The surface covered by this nanobody was a helix with the strands and loops beside it, on a catechol 2,3-dioxygenase-like enzyme of the lactoylglutathione lyase family. All structures, and the direction of every change in binding, came from computation, and no measurement confirmed them.

Target sequence: MIDHLDHLVLTTADEAACIDFYTRVLGMRLESFGAGRSAFVFGAQKINLHVRGREFEPKAHLPVPGALDLCFIASVPLEDFIRHAEACGQRIIEGPVLRTGAAFRIRSVYLRDPDLNLIEVSERAEA

Starting nanobody: DVQLQASGGGSVQAGGSLRLSCVASQNIFKFSVMGWYRQVPGSQRERVALIVNGNTLYAGSVEGRFTISRDNAKNSIYLQMNNLKPEDSAVYYCRAYRGRTYWGQGTQVTVSS

Predicted starting complex, target first:
Amino acid sequence: MIDHLDHLVLTTADEAACIDFYTRVLGMRLESFGAGRSAFVFGAQKINLHVRGREFEPKAHLPVPGALDLCFIASVPLEDFIRHAEACGQRIIEGPVLRTGAAFRIRSVYLRDPDLNLIEVSERAEA
Amino acid sequence: DVQLQASGGGSVQAGGSLRLSCVASQNIFKFSVMGWYRQVPGSQRERVALIVNGNTLYAGSVEGRFTISRDNAKNSIYLQMNNLKPEDSAVYYCRAYRGRTYWGQGTQVTVSS
Repeated sequence: MIDHLDHLVLTTADEAACIDFYTRVLGMRLESFGAGRSAFVFGAQKINLHVRGREFEPKAHLPVPGALDLCFIASVPLEDFIRHAEACGQRIIEGPVLRTGAAFRIRSVYLRDPDLNLIEVSERAEA
Repeated sequence: DVQLQASGGGSVQAGGSLRLSCVASQNIFKFSVMGWYRQVPGSQRERVALIVNGNTLYAGSVEGRFTISRDNAKNSIYLQMNNLKPEDSAVYYCRAYRGRTYWGQGTQVTVSS
């Protein structure tokens, strides 16, 4: 029945900090849609953005800032991402380490977004 | 420290126009997110418009009527407000983000019917 994940929703406590992180640090594109709605677009996917206390309905039962644990596949070598993230003032909290991805093995680093969501950024690891 | 100075508020009849200005004490090139917020008594500040690396976002209630713009040479952002409505009456604040948030002082906009 289900083919793939189309999008998810991130609820943030700090819209400006969140936009800065996902656009400047992760390189996603900010887009607007509908009446006052926004998303971060990357590849063939998006993350719709809600602000805590002003979420659009219908919404998750508990749209708690900081509740997400996300893994992204980088479009650049992982070491280039690490240099970029550190130049943006981000701290890598774990990795590089090997992990099992959905389609292939991955090599990952971890950081926190402004809501302290766990953000894993990975590259394909060849077996 | 960064200081923001907002101006251009005033009184206008419904259907009128105002242009708000926000001047930064430092080069605004370094701010990743800048924007305008508004507040009516008894409510939280509401985002009106943001500008992010040339991309703009608007609250649904102002889209098509308000335009945010940025002039790096003048260290300024602007809010052009057209076709103003009584519900646009509020104190308007500019905001800049660079590792932390900086707020300007408010400028009052009053729209009479």

Residues were numbered sequentially along each chain, without an antibody numbering scheme. In the starting model, the binder's Ser32, Val33 and Tyr97 gathered around the target helix at Ala16, Ala17, Ile19 and Asp20. Its Arg95 and Arg47 formed salt bridges with target Asp14 and Glu15, respectively, and its Leu50 lay against Glu15. The rest of CDR2 reached target Ile19 and the strands carrying Leu30, Ser32 and Ser38. Every mutation was made in the binder, and each variant was compared with the parent, meaning the best design up to that point.

Change: L57G+R95Y. Predicted effect on the binder's hold on the target: much looser. In the parent, CDR2 Leu57 rested on target Ser32 and Ser38, and CDR3 Arg95 paired with target Asp14. The variant could not be placed reliably on the target. Glycine has no side chain to cover the strands and tyrosine has no positive charge to offer the aspartate, so either loss could have been responsible.

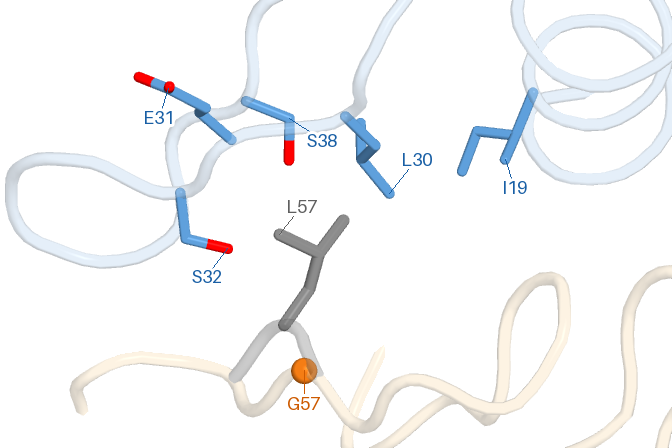
The L57G site near target Leu30, Ser32 and Ser38, with the old side chain in gray, the new in orange and target residues in blue. In every panel, a dashed line is a polar contact in that particular model; only those that persist from model to model count as bonds in the text.

The binder with S32D+Y58N was expected to bind less avidly than the parent. Its CDR1 Ser32 had hydrogen-bonded to target Asp20. Aspartate gained a salt bridge with target Arg24 but put a negative charge beside Asp20, and the repulsion and lost hydrogen bond probably outweighed that gain. CDR2 position 58 only grazed target Gly36 with either side chain.

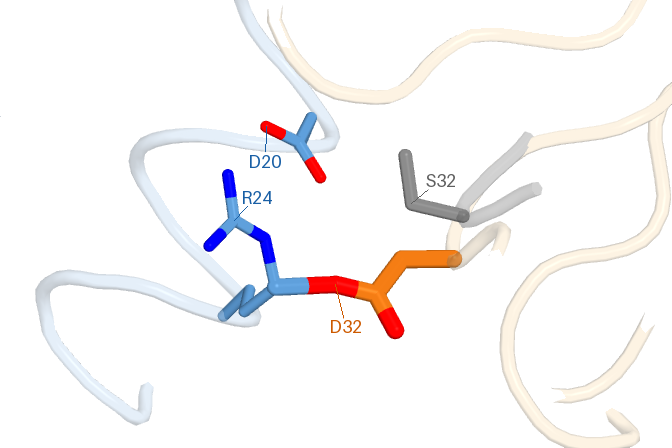
S32D with target Asp20 and Arg24.

When L57E+Y97F was modeled, the complex was strongly destabilized, and no dependable binding geometry emerged. Glutamate brought a charge to the place where Leu57 had covered the target strands. Phenylalanine removed the hydroxyl from CDR3 Tyr97, which had lain across target Ala16, Ala17 and Asp20. The two effects could not be separated.

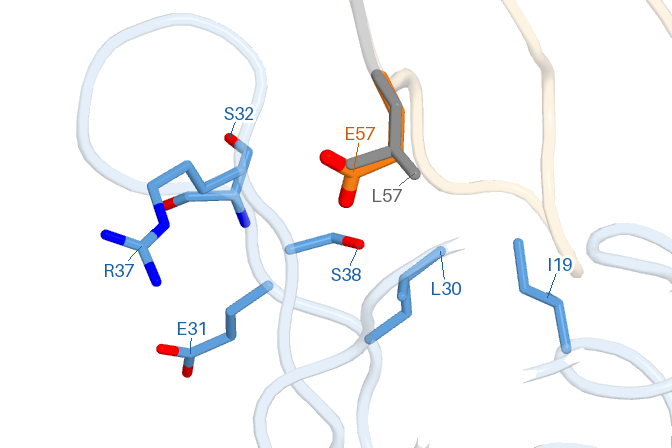
L57E, laid onto the parent's pose, near target Leu30, Glu31, Ser32 and Ser38.

Change: L50I+Y97R. Predicted effect on the binder's hold: much looser. The model left the variant's placement uncertain. Arginine might seem a good partner for target Asp20, but it replaced a flat ring that probably suited the small helix residues Ala16 and Ala17. Isoleucine also branches closer to the backbone than Leu50 did, which may have spoiled the fit against target Glu15.

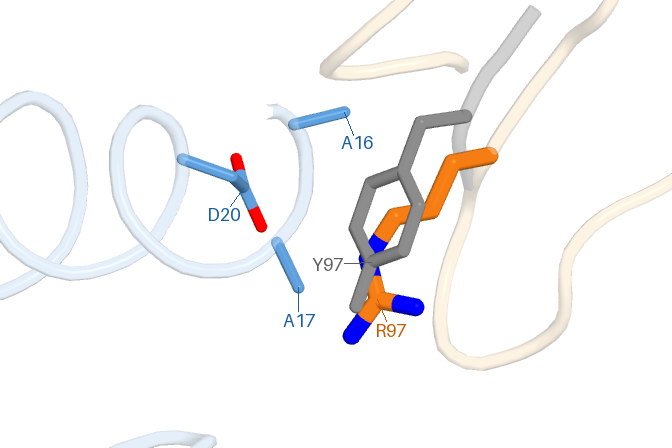
Y97R with target Ala16, Ala17 and Asp20.

The binder with S32T+G54E was predicted to bind more avidly than the parent. Thr32 kept serine's hydrogen bond and close contact with target Asp20 while adding a methyl group. CDR2 position 54 had no lasting target contact before or after. Elsewhere, binder Arg98 settled against target Arg24, and the backbone of binder Gly99 gained a hydrogen bond to Asp20. Better seating of CDR3 may explain the gain, though neither mutation could be credited alone. This variant became the parent.

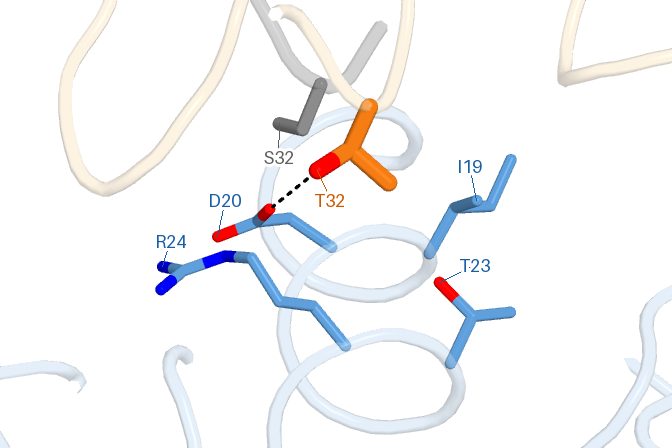
S32T with target Ile19, Asp20, Thr23 and Arg24.

When K30R+M34L was modeled, the complex was destabilized. Neither CDR1 position made sustained contact with the target in parent or variant, so the contacts did not explain the result. An indirect effect on loop shape was possible.

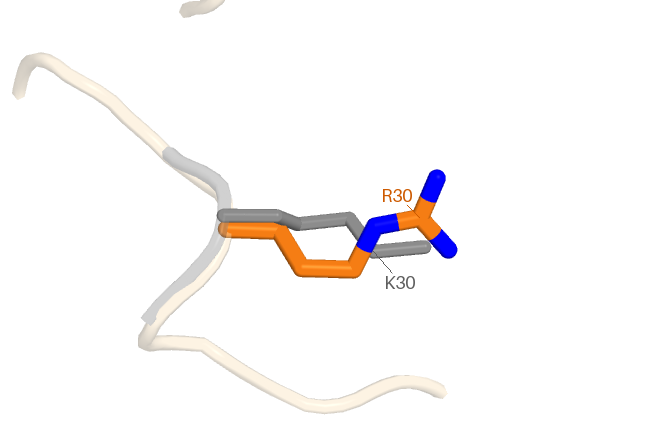
The K30R site, with no target residue near enough to be drawn.

Change: V33W+G99S. Predicted effect on the binder's hold: much looser. CDR1 Val33 had fitted against target Ala16 and Ile19. Tryptophan kept those contacts and hydrogen-bonded to the Ala16 backbone, but the binder shifted, and Ser99 lacked glycine's backbone bond to target Asp20. Binder Thr32 and Val52 picked up target Arg24 and Thr23, respectively, while CDR2 lost its contacts with target Glu15 and Leu30, including the hydrogen bond from binder Asn55. The large ring may have levered the binder out of position, gaining locally at a greater cost elsewhere.

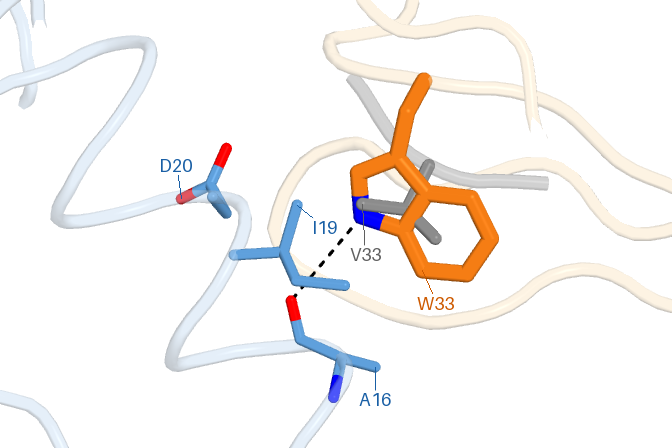
V33W with target Ala16, Ile19 and Asp20.

The binder with F29N+G99N was expected to bind more avidly than the parent. CDR3 Asn99 preserved the backbone hydrogen bond to target Asp20 and added a hydrogen bond to target Gln90, in a loop. CDR1 position 29 had no regular target contact with either residue. The extra polar contact was a plausible source of the gain, but an indirect contribution from F29N could not be excluded. Both mutations were carried forward.

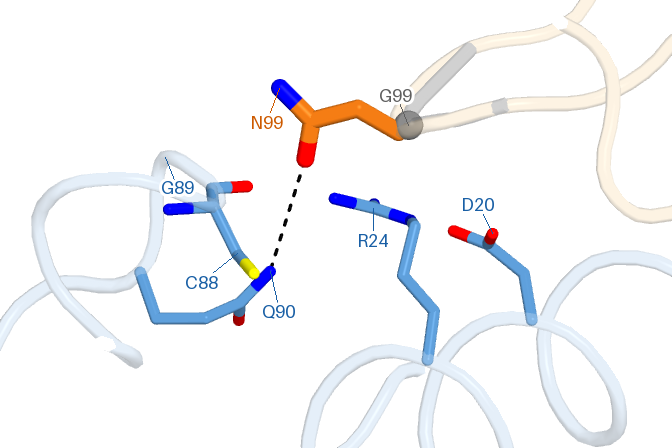
G99N with target Asp20, Arg24, Cys88 and Gln90.

When Y97W+R98K was modeled, the complex was greatly destabilized, and the binder found no well-defined position. Both exchanges were chemically conservative, but tryptophan may have been too broad for Tyr97's place over target Ala16, Ala17 and Asp20. Arg98 had lain against target Arg24 despite their like charges. Arginines can stack their flat guanidinium groups, whereas lysine keeps the charge without that shape.

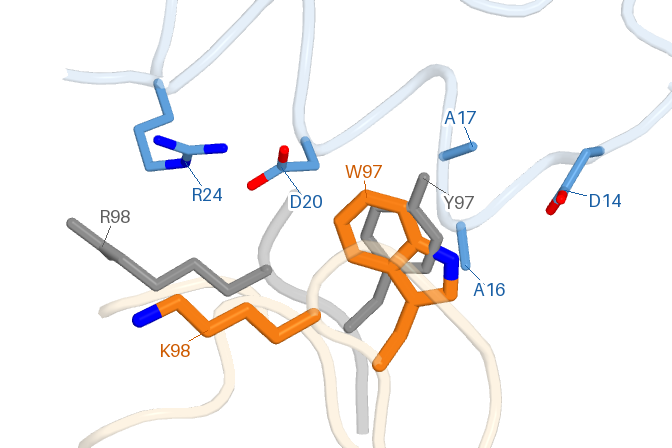
Y97W+R98K with target Asp14, Ala16, Ala17, Asp20 and Arg24.

Change: N53G+N55V. Predicted effect on the binder's hold: tighter. CDR2 Asn55 had hydrogen-bonded to the backbone of target Leu30, and valine replaced that bond with nonpolar contact against the same residue. Covering an exposed leucine can be worth more than a hydrogen bond that competes with water. Position 53 stayed clear of the target, although glycine could have eased the loop's turn, so the credit belonged to the pair. This variant became the parent.

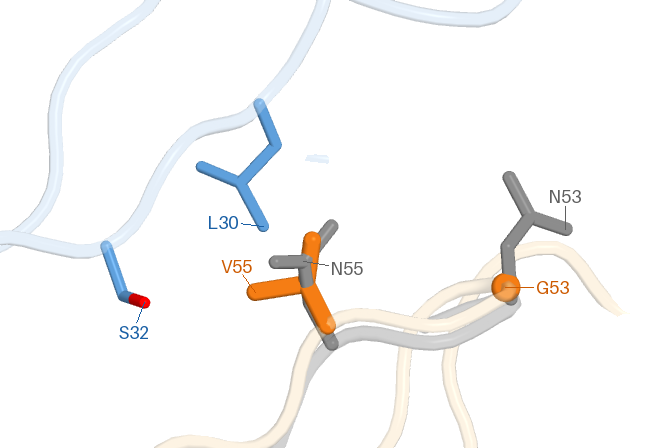
N53G+N55V with target Leu30 and Ser32.

The binder with V55Y+Y97F was predicted to bind far less avidly than the parent. Tyr55 only brushed target Leu30, where valine had sat closely, and binder Leu57 lost its contact with target Ser38. Phe97 still covered target Ala16, Ala17 and Asp20. The visible damage was therefore in CDR2, suggesting that tyrosine was too bulky there. Still, both variants containing Y97F had fared badly, so the missing hydroxyl could not be assumed harmless.

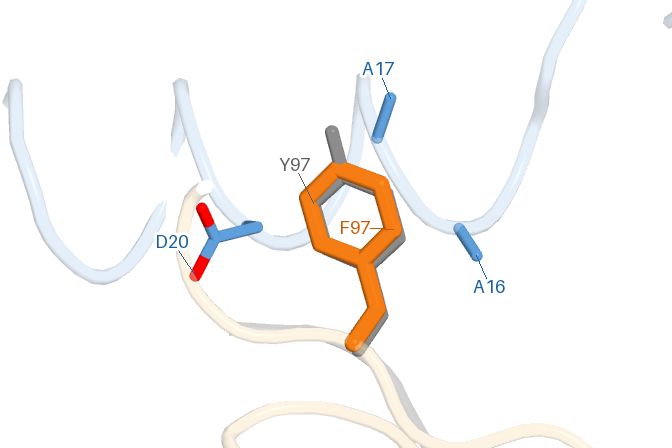
Y97F with target Ala16, Ala17 and Asp20.

When L57V+R98S was modeled, the complex was destabilized. Leu57 had rested on target Ser38, whereas the shorter valine merely skimmed it and target Leu30, Ser32 and Gly36. Ser98 likewise gave up arginine's close contact with target Arg24, only just reaching it and Asp20. Binder Asn99 gained a hydrogen bond to Arg24, but this and the removal of a like charge apparently did not make up for shortening both side chains.

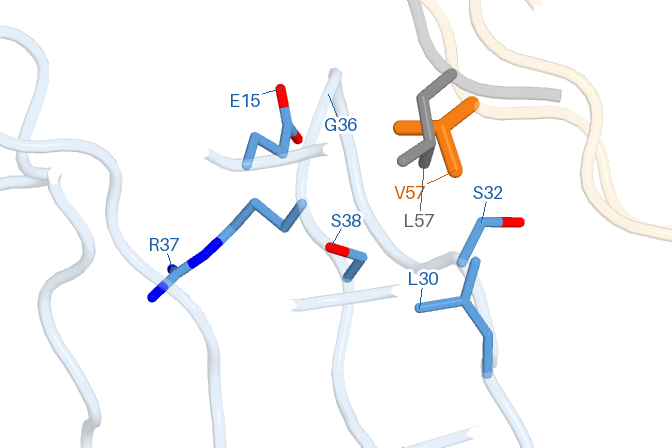
L57V with target Glu15, Leu30, Ser32 and Ser38.

Change: V33I+L57V. Predicted effect on the binder's hold: much looser. Ile33 added target Asp20 to valine's contacts with Ala16 and Ile19, and this time Val57 stayed against target Ser38. Hydrogen bonds appeared from the binder's Thr56 backbone to target Ser32, from binder Glu63 to the target Gly36 backbone, and from binder Asn99 to target Arg24. However, Arg98 came away from Arg24, and Asn99 lost its backbone bond to Asp20. The larger residue at 33 may have crowded CDR3 off the helix, though L57V could have contributed.

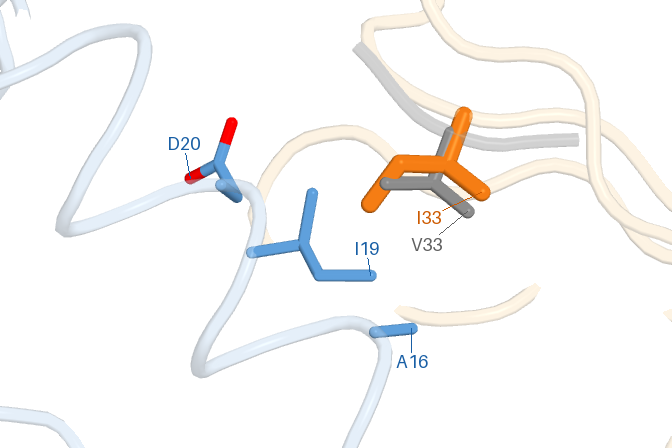
V33I with target Ala16, Ile19 and Asp20.

The binder with T32Y+V33Y was expected to bind far less avidly than the parent. The model gave it no trustworthy orientation. Thr32 had hydrogen-bonded to target Asp20 and Val33 had fitted against target Ala16 and Ile19, so adjacent aromatic rings probably needed more room than the helix left them.

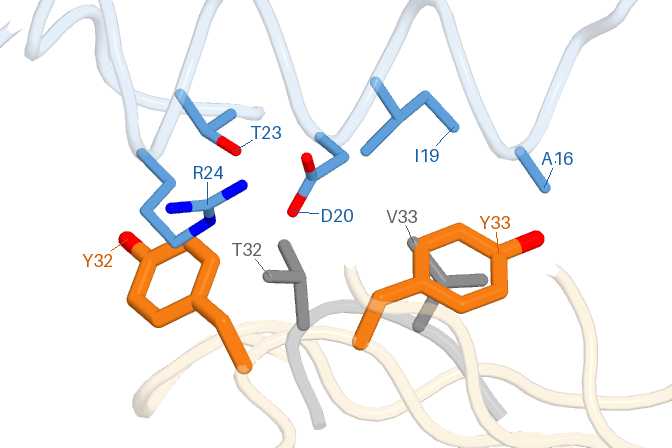
T32Y+V33Y with target Ala16, Ile19, Asp20, Thr23 and Arg24.

When V33Y+N99W was modeled, the complex was severely destabilized, again without a reliable placement. Tyrosine enlarged the residue facing target Ala16 and Ile19, while tryptophan added bulk where the Asn99 backbone had bonded to target Asp20. Crowding at 33 would fit every substitution tried there, although each had come with a second mutation.

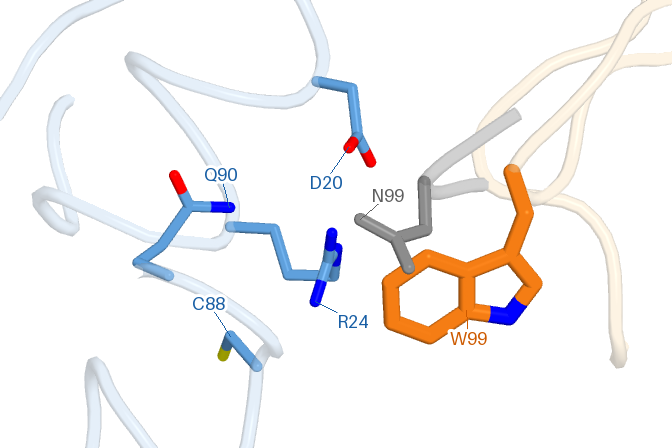
N99W with target Asp20, Arg24, Cys88 and Gln90.

Change: N29S+T56L. Predicted effect on the binder's hold: neither appreciably tighter nor looser. CDR1 position 29 remained out of contact, and CDR2 position 56 touched target Ser32 only lightly as threonine or leucine. Both seemed peripheral enough to tolerate these exchanges, and the parent was retained.

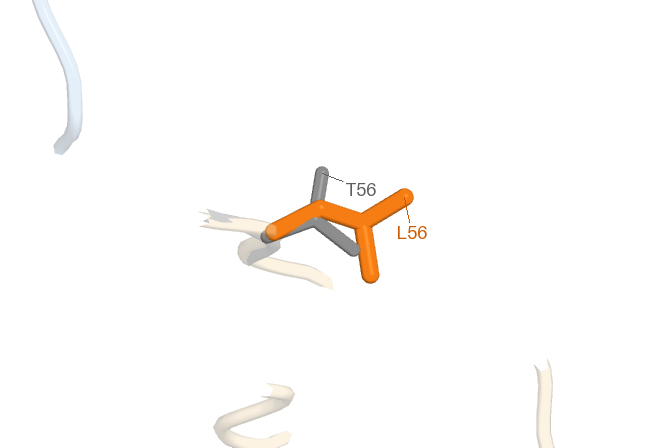
The T56L site, with no target residue near enough to be drawn.

The best design overall carried F29N+S32T+N53G+G54E+N55V+G99N and was predicted to bind far better than the starting nanobody. Its interface was modeled with confidence and included a salt bridge from framework Glu46 to target Arg54. The bond from Asn99 to target Gln90 did not persist in this model, while its backbone bond to Asp20 did.

Final nanobody: DVQLQASGGGSVQAGGSLRLSCVASQNINKFTVMGWYRQVPGSQRERVALIVGEVTLYAGSVEGRFTISRDNAKNSIYLQMNNLKPEDSAVYYCRAYRNRTYWGQGTQVTVSS

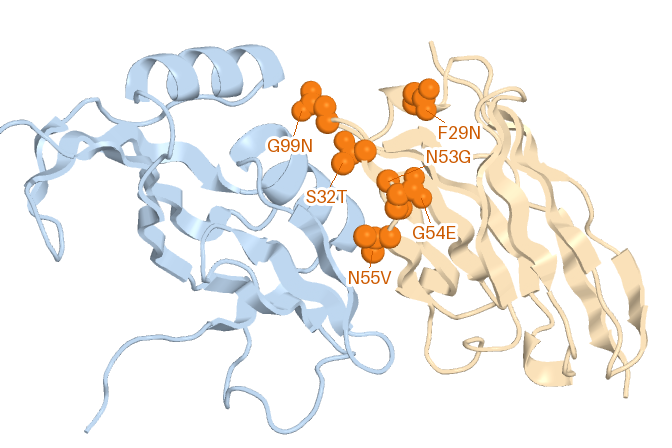
The final complex, with the target in pale blue, the binder in pale orange and side chains that differ from the start as orange spheres.

The predictions favored a binder that fitted the target helix closely, centered on Asp20. That meant a small hydroxyl-bearing residue at binder position 32, valine at 33 against target Ala16 and Ile19, tyrosine at 97 across the helix, arginine at 98 against target Arg24, and asparagine at 99 with its backbone bonded to Asp20. In CDR2 they favored modest nonpolar side chains: Leu50 against target Glu15, Val52 and Val55 over target Leu30, and Leu57 reaching target Ser38. Binder Arg95, Arg47 and Glu46 supplied opposite charges for target Asp14, Glu15 and Arg54, although the last two binder residues were never varied.

Because mutations came in pairs, these preferences remained inferences. The predictions disfavored a negative charge at binder position 32, anything larger than valine at 33, a bulky ring at 55, shortening or charging Leu57, and replacing Tyr97 or Arg98. New hydrogen bonds did not rescue variants that lost the contacts holding CDR3 on the helix or CDR2 on the strands.